Engineer: The target is a Ricin B lectin domain-containing protein: MSPLNSGRYFIKSAGADKFVGRARVEDRSLNPKRVILRAEDGETPVFELKDQGKTFEIVIGGGSAASINDKVSAVLMPEEPAQQWIIEEVPQSGSNKYLIMDSQKDGGWVLPDDAPETQLVVRPLIATKSLPPQYPPNQVWEIVPVN

The starting nanobody, numbered sequentially along the chain, is: QVQLVESGGGLVQAGGSLRLSCAVSGRTSSLNSMGWFRQAPGKEREFVAGIRRTSGITYVADSAKGRFTISRDNAKNSVYLQMDSLKPEDTALYYCAASTNILTGSYFIDEFISYWGQGTQVTVSS

Backbone model:
């Protein structure tokens, strides 16, 4: 269960220590847009989290975050219902640290490379066998309120 | 497949220097972090130094800080550990390590390492 409420948030890769979001420049179509590791170049992207009880809809720029071919995209014309995400706190990784997983917990958001403009992917998550488990930082997301 | 081959180990007197090399071959494009671990007899393997592929940010364990420097040569697909001011306590089998994960500081742990070399022995005599 996540302590997050519906609201506006920044999302940062714990691994790269950089924000994620949609690109500054995109085509003007209604096709899905990439959700990427941002260079530090302009305004910080803002996500809207919509609490659905046990899951969230994650929205950026009016597009709902979804896995398309195992990549995270913002879908401007979403199918009903929009893809849901489990956002689970990881206090052992520090303040405001989370995993973002599909509703089946089969996979989650992963930064596959820390080069700017790299698109986020959805992959099975790995963890240590310890209690509490530890996660590689590129699977961990810092989610903080915009205000 | 990825293979890691260490070299540069040997016997050196206390206060001396050695430079370890790790040659990386195979499918290297997915490697995001590399580093060095060491294991002294009767002790657990411990992190020594690490480096991130894209950013080049380095991490050095407290026991080695100020004495060891990690670097890489992209053209040669190689990673180096320059070890200065060596002490008898540095005697260990040194392993090159690589990870497909983006690792920082304390996250350089065995469980997050994807590939290991076979190790090169460093022996520091008093």
């Amino acid at each position: 269960m996540s302590p997050l409420n519906s609201g506006r948030y920044f999302i940062k890769s714990a691994g790269a220590d950089k924000f994620v979001g949609r690109a500054r420049v995109e085509d003007r179509s209604l096709n899905p847009k990439r959700v990427i590791l941002r260079a530090e170049d302009g305004e910080t992207p803002v996500f809207e989290l919509k609490d659905q009880g046990k899951t969230f809809e994650i929205v950026i720029g009016g597009g709902s975050a979804a896995s398309i071919n195992d990549k995270v995209s913002a879908v401007l014309m979403p199918e009903e219902p929009a893809q849901q995400w489990i956002i689970e706190e990881v206090p052992q990784s520090g303040s405001n640290k989370y995993l973002i997983m599909d509703s089946q917990k089969d996979g989650g958001w992963v930064l596959p490379d820390d080069a700017p403009e790299t698109q986020l992917v959805v992959r099975p998550l790995i963890a240590t066998k310890s209690l509490p488990p530890q996660y590689p930082p590129n699977q961990v997301w810092e989610i903080v309120p915009v205000n | 497949q990825v293979q890691l081959v260490e070299s540069g180990g040997g016997l050196v007197q206390a206060g001396g220097s050695l430079r370890l090399s790790c040659a990386v071959s195979g499918r290297t494009s997915s490697l995001n972090s590399m580093g060095w671990f060491r294991q002294a007899p009767g002790k657990e393997r411990e992190f020594v130094a690490g480096i991130r592929r894209t950013s080049g940010i380095t991490y050095v364990a407290d026991s080695a800080k100020g004495r060891f420097t990690i670097s890489r040569d992209n053209a040669k697909n190689s990673v180096y550990l320059q070890m200065d001011s060596l002490k008898p306590e540095d005697t260990a089998l040194y392993y090159c390590a690589a990870s497909t994960n983006i690792l920082t500081g304390s996250y350089f742990i065995d469980e997050f390492i994807s590939y290991w070399g076979q190790g090169t022995q460093v022996t520091v005599s008093s």

Analyst: All structures and outcomes here are computed predictions, not measurements, and real binding may differ.

Engineer: If we make S55L and F112M in the binder, do we lose affinity?

Analyst: Yes, predicted affinity falls sharply, with no reliable bound structure. Originally, CDR2's Ser55 grazes target Asp114, while CDR3's Phe112 rests against target Thr128, Gln134, Tyr135 and Pro136. Losing that broad ring may hurt, but either mutation could be responsible.

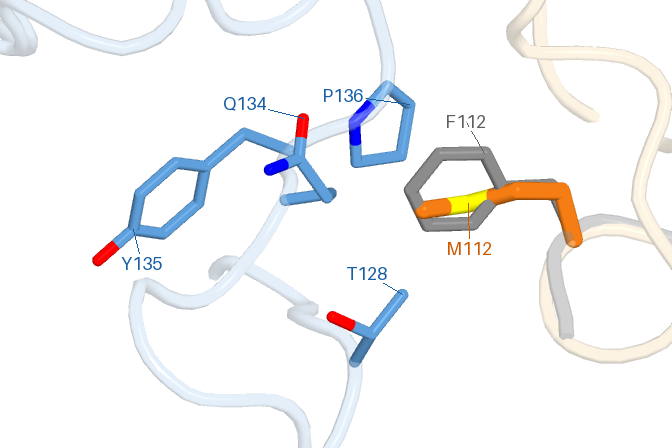
F112M is shown with target Thr128, Gln134, Tyr135 and Pro136, the old side chain gray, the new orange and the target blue. Dashes in these pictures mark polar contacts in a single prediction; the text goes by what most predictions agree on, which may be fewer bonds.

Engineer: What is the net effect of M34L with S114N?

Analyst: A predicted gain in binding, so this mutant becomes the incumbent. Neither position 34 in CDR1 nor 114 in CDR3 touches the target consistently, before or after, so contacts don't explain it.

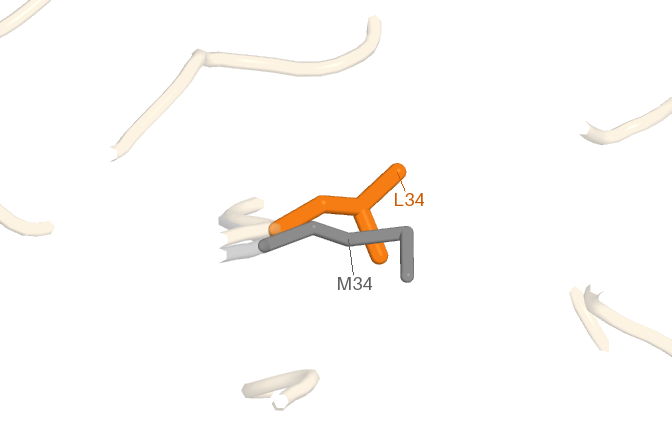
M34L is shown, with no target residue near enough to draw.

Engineer: Tighter or looser after I102V?

Analyst: Much looser, as modelled. Ile102 in CDR3 nestles among target Gly15, Leu111, Asp113, Asp114 and Asn138, its backbone hydrogen-bonding to Asn138. With valine, no convincing complex forms. Being one carbon smaller, it probably underfills that space.

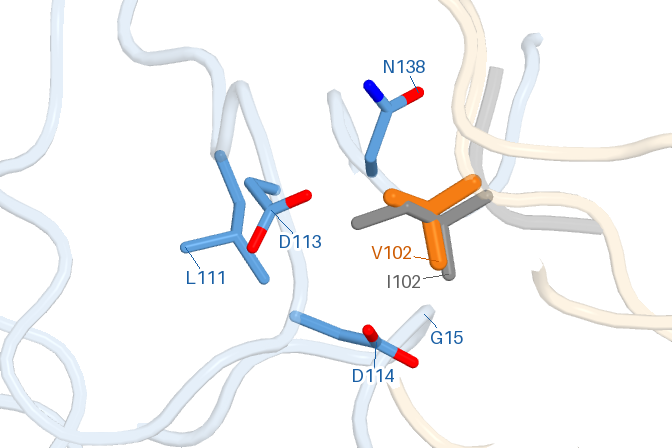
I102V is shown among target Gly15, Leu111, Asp113, Asp114 and Asn138.

Engineer: Is the N32Y mutant predicted to bind more strongly?

Analyst: No, it is predicted to bind far more weakly. Asn32 in CDR1 hydrogen-bonds to the backbone of target Pro112, whereas the mutant's placement is uncertain. Tyrosine may be too bulky beside this target loop.

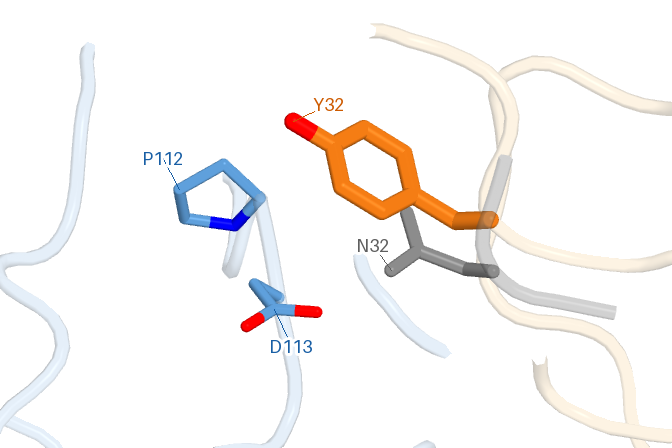
N32Y is shown beside target Pro112 and Asp113.

Engineer: Do we lose affinity with N101H and I102H?

Analyst: Yes, expected affinity drops steeply, and docking becomes unreliable. In the incumbent's CDR3, Asn101 lies against target Pro136 and Ile102 reaches target Leu111 and its surroundings. A polar, flat histidine may replace isoleucine poorly, though the two mutations aren't separated.

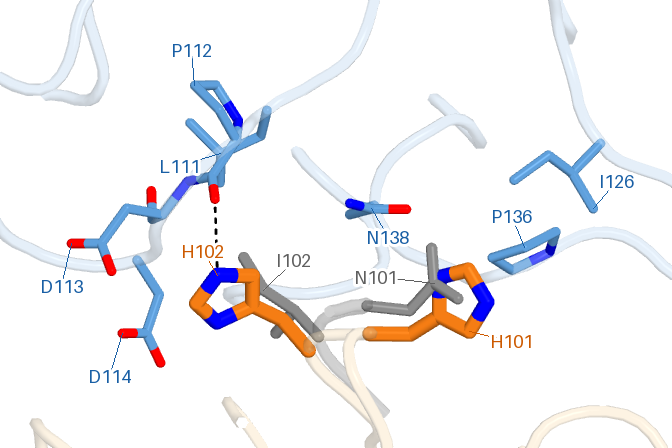
N101H and I102H are shown with target residues including Leu111, Pro136 and Asn138.

Engineer: What is the net effect of L103I plus Y107R?

Analyst: A large predicted loss. In CDR3, Leu103 skims target Pro137 and Tyr107 leans on it; the mutant has no dependable placement. Aromatic rings pair well with proline, which charged arginine may not reproduce, but the altered branching at 103 could also matter.

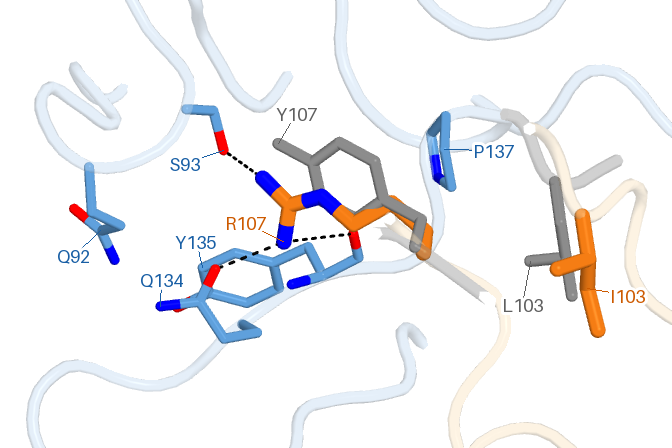
L103I and Y107R are shown with target Gln92, Ser93, Gln134, Tyr135 and Pro137.

Engineer: Tighter or looser after N101M and E111T?

Analyst: Far looser in the prediction, with no trustworthy complex. Binder Asn101 normally meets target Pro136, while CDR3's Glu111 contacts target Thr128 and hydrogen-bonds to the Lys129 backbone. Threonine may be too short for that bond, though methionine could share the blame.

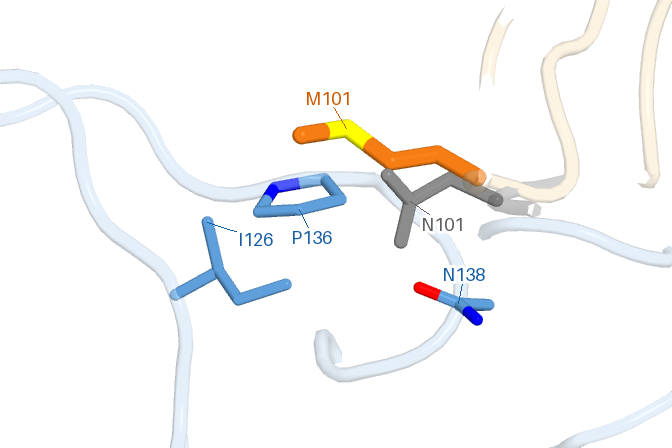
N101M is shown with target Ile126, Pro136 and Asn138.

Engineer: Is S55A predicted to bind more strongly?

Analyst: Yes, predicted binding improves, and the mutation is kept. In the incumbent, Ser55 hydrogen-bonds to target Asp114, which alanine only brushes. That hydroxyl seems dispensable, but the contacts don't explain the gain.

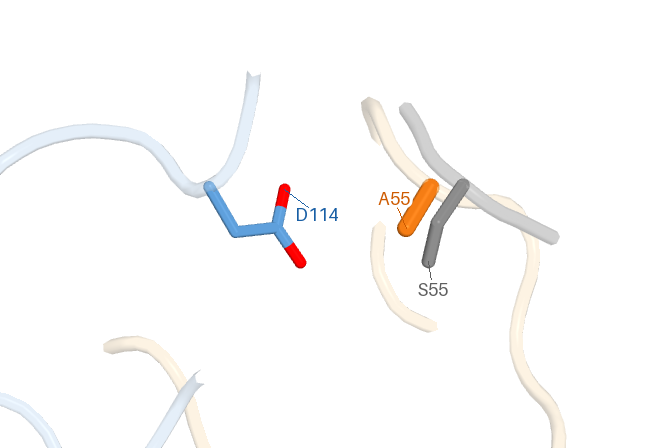
S55A is shown beside target Asp114.

Engineer: If we make T54R and I102L, do we lose affinity?

Analyst: No, predicted affinity is about the same, and the incumbent stays. CDR2's Thr54 hydrogen-bonds to target Asp113 and touches Ala115; arginine keeps the Ala115 contact and forms salt bridges with Asp113 and Asp114. Binder Leu102 retains isoleucine's contacts except target Asp113. Its equal size may suffice where valine's doesn't, or arginine may offset a loss.

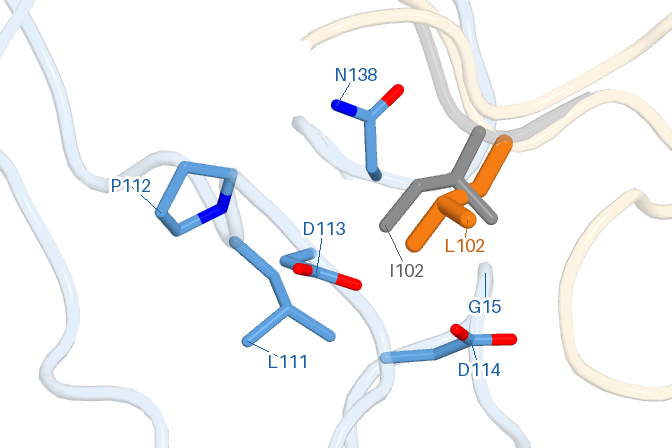
I102L is shown with target residues including Gly15, Leu111, Asp114 and Asn138.

Engineer: What does R52G do to binding overall?

Analyst: It brings a large computed loss. Arg52 in CDR2 forms a salt bridge with target Asp114 and a hydrogen bond to the Gly15 backbone. Glycine has no side chain for either, probably explaining why the mutant finds no settled position.

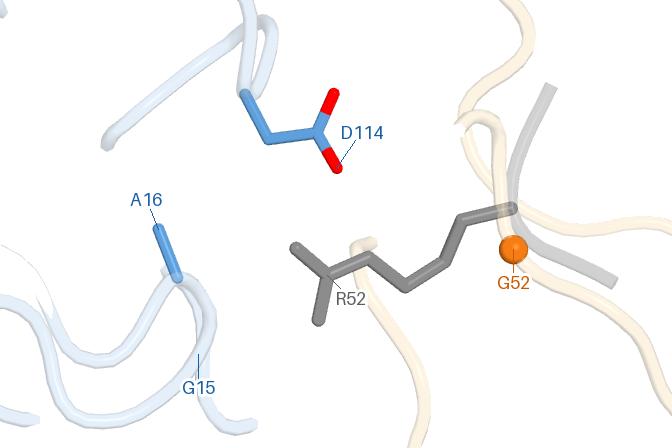
R52G is shown with target Gly15, Ala16 and Asp114.

Engineer: Tighter or looser after N32A and T54S?

Analyst: Tighter, as predicted, and both carry forward. Binder Ala32 gives up the hydrogen bond to target Pro112, only grazing it and Asp113, which suggests tyrosine's problem there is bulk. Binder Ser54 keeps threonine's contacts with target Asp113 and Ala115. New hydrogen bonds link the binder's Ala55 backbone to target Asp114, and its Thr100 backbone and Asn101 to target Arg123. Smaller side chains may let the loops settle closer, but neither mutation earns sole credit.

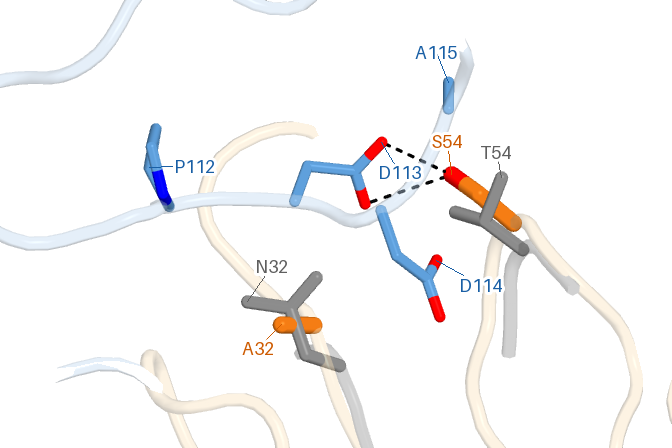
N32A and T54S are shown with target Pro112, Asp113, Asp114 and Ala115.

Engineer: Is the I109F mutant expected to bind more strongly?

Analyst: Yes, modelled binding is stronger, making it the incumbent. Ile109 in CDR3 hardly reaches target Thr128, whereas phenylalanine lies against Thr128 and Gln134. Binder Leu103 also gains contact with target Pro136. The larger ring plausibly covers surface that isoleucine misses.

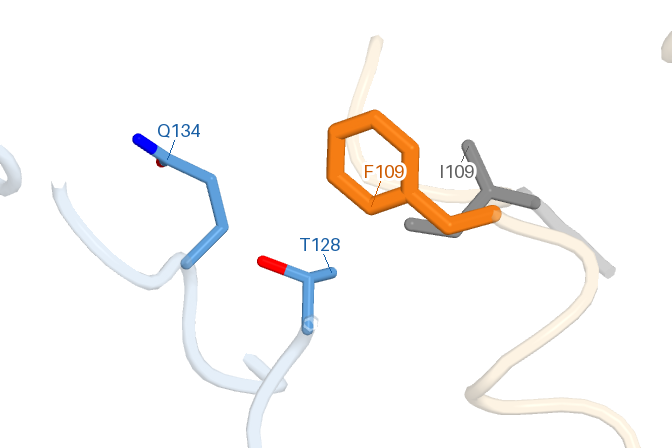
I109F is shown with target Thr128 and Gln134.

Engineer: Do F109L and E111R cost us affinity?

Analyst: Yes, predicted affinity falls heavily, leaving no credible bound arrangement. The binder loses the ring against target Thr128 and Gln134, and the glutamate bonded to the target's Lys129 backbone. Arginine's side chain donates hydrogen bonds where glutamate's accepts them, so either change could hurt.

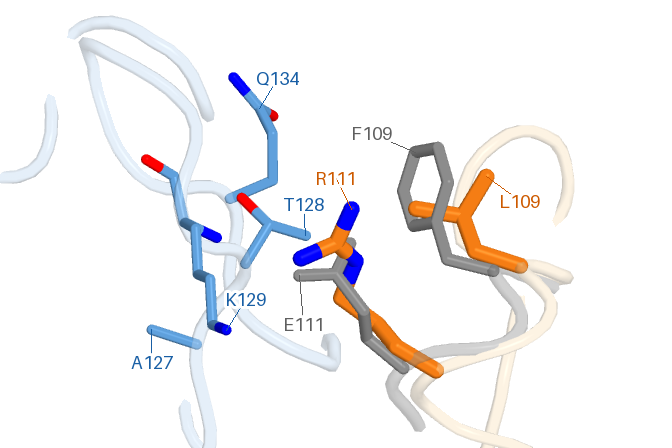
F109L and E111R are shown with target Ala127, Thr128, Lys129 and Gln134.

Engineer: What is the net effect of A55Y?

Analyst: A large loss in predicted binding. The binder's Ala55 backbone bond to target Asp114 disappears, and tyrosine merely skims target Lys18, Asp114 and Pro116. Binder Ser54 gains a hydrogen bond to target Asp114 but loses contact with Ala115. The bulky ring probably displaces this part of CDR2.

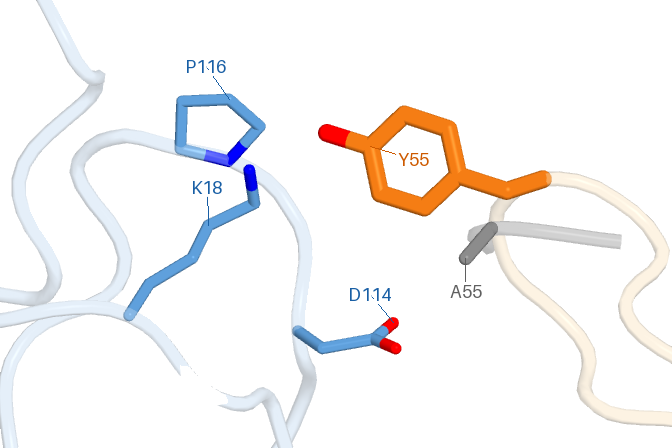
A55Y is shown with target Lys18, Asp114 and Pro116.

Engineer: Tighter or looser with R52L and Y107M?

Analyst: Much looser, by prediction. Binder Leu52 still touches target Asp114 but loses the salt bridge and the hydrogen bond to target Gly15. Binder Met107 meets target Pro137, as tyrosine does. The missing arginine is the likelier cause, consistent with R52G, although methionine may contribute.

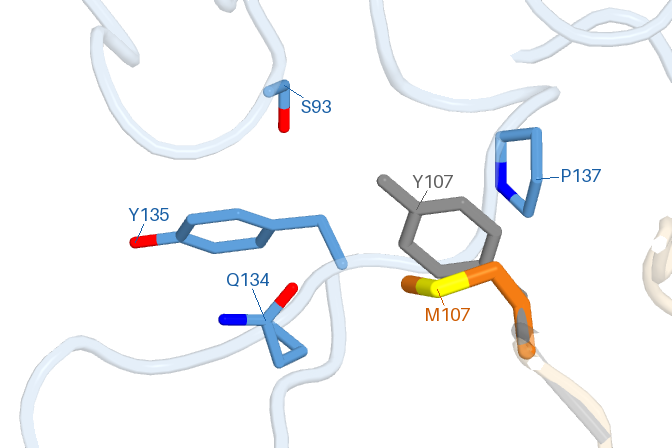
Y107M is shown with target Ser93, Gln134, Tyr135 and Pro137.

Engineer: Is the mutant with L31N and A55G predicted to bind more strongly?

Analyst: No, expected binding is far weaker, and its placement is unresolved. In the incumbent, CDR1's Leu31 only brushes target Asp113, and Ala55 bonds to target Asp114 through its backbone, which glycine could also do. The contacts offer little explanation; added flexibility or a disturbed CDR1 is possible.

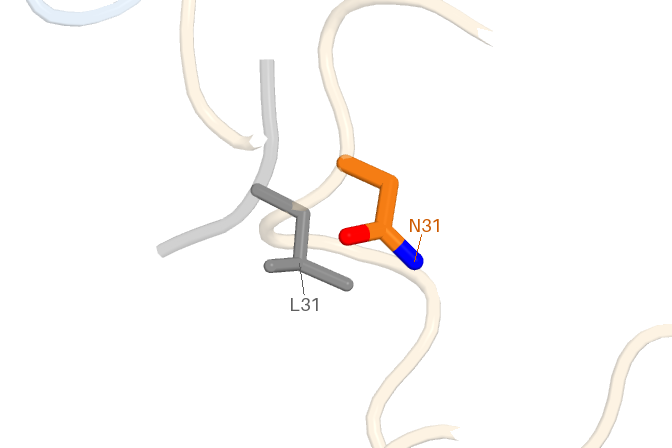
L31N is shown, with no target residue near enough to draw.

Engineer: Which design is best overall?

Analyst: The one carrying N32A, M34L, T54S, S55A, I109F and S114N. It has a confidently modelled interface and is predicted to bind far better than the start: QVQLVESGGGLVQAGGSLRLSCAVSGRTSSLASLGWFRQAPGKEREFVAGIRRSAGITYVADSAKGRFTISRDNAKNSVYLQMDSLKPEDTALYYCAASTNILTGSYFFDEFINYWGQGTQVTVSS

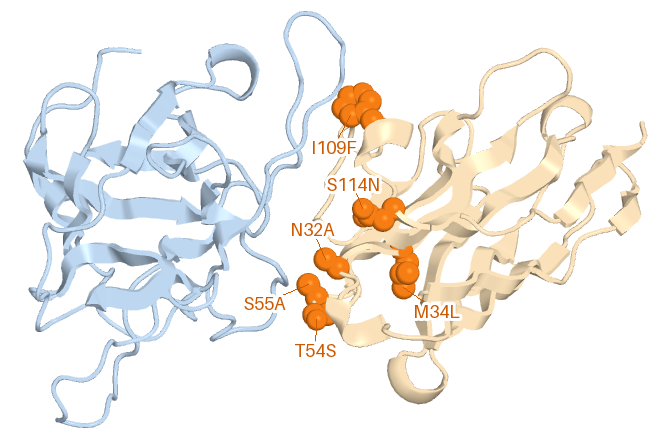
The final complex is shown with the target pale blue, the binder pale orange and side chains differing from the start as orange spheres.

Engineer: What does this target want from a binder?

Analyst: The predictions favor positive charge and hydrogen bonding at the target's acidic loop: binder Arg52 pairs with target Asp114, while binder Arg53 and Ser54 engage target Asp113. Nearby binder positions 32 and 55 suit alanine, and 102 suits an aliphatic side chain of isoleucine's size.

Elsewhere in CDR3, they favor aromatic rings: Tyr107 against target Pro137, Phe109 against target Thr128 and Gln134, and Phe112 across target Ile126 to Thr128, Tyr135 and Pro136. Polar Asn101 and Glu111 add hydrogen bonds to target Arg123, Asn138 and the Lys129 backbone. Support for binder positions 101, 107, 111 and 112 rests on contacts and paired mutations, and for 53 on contacts alone. The clearest things to avoid in the binder are removing Arg52, shortening Ile102 and putting a bulky ring at 32 or 55.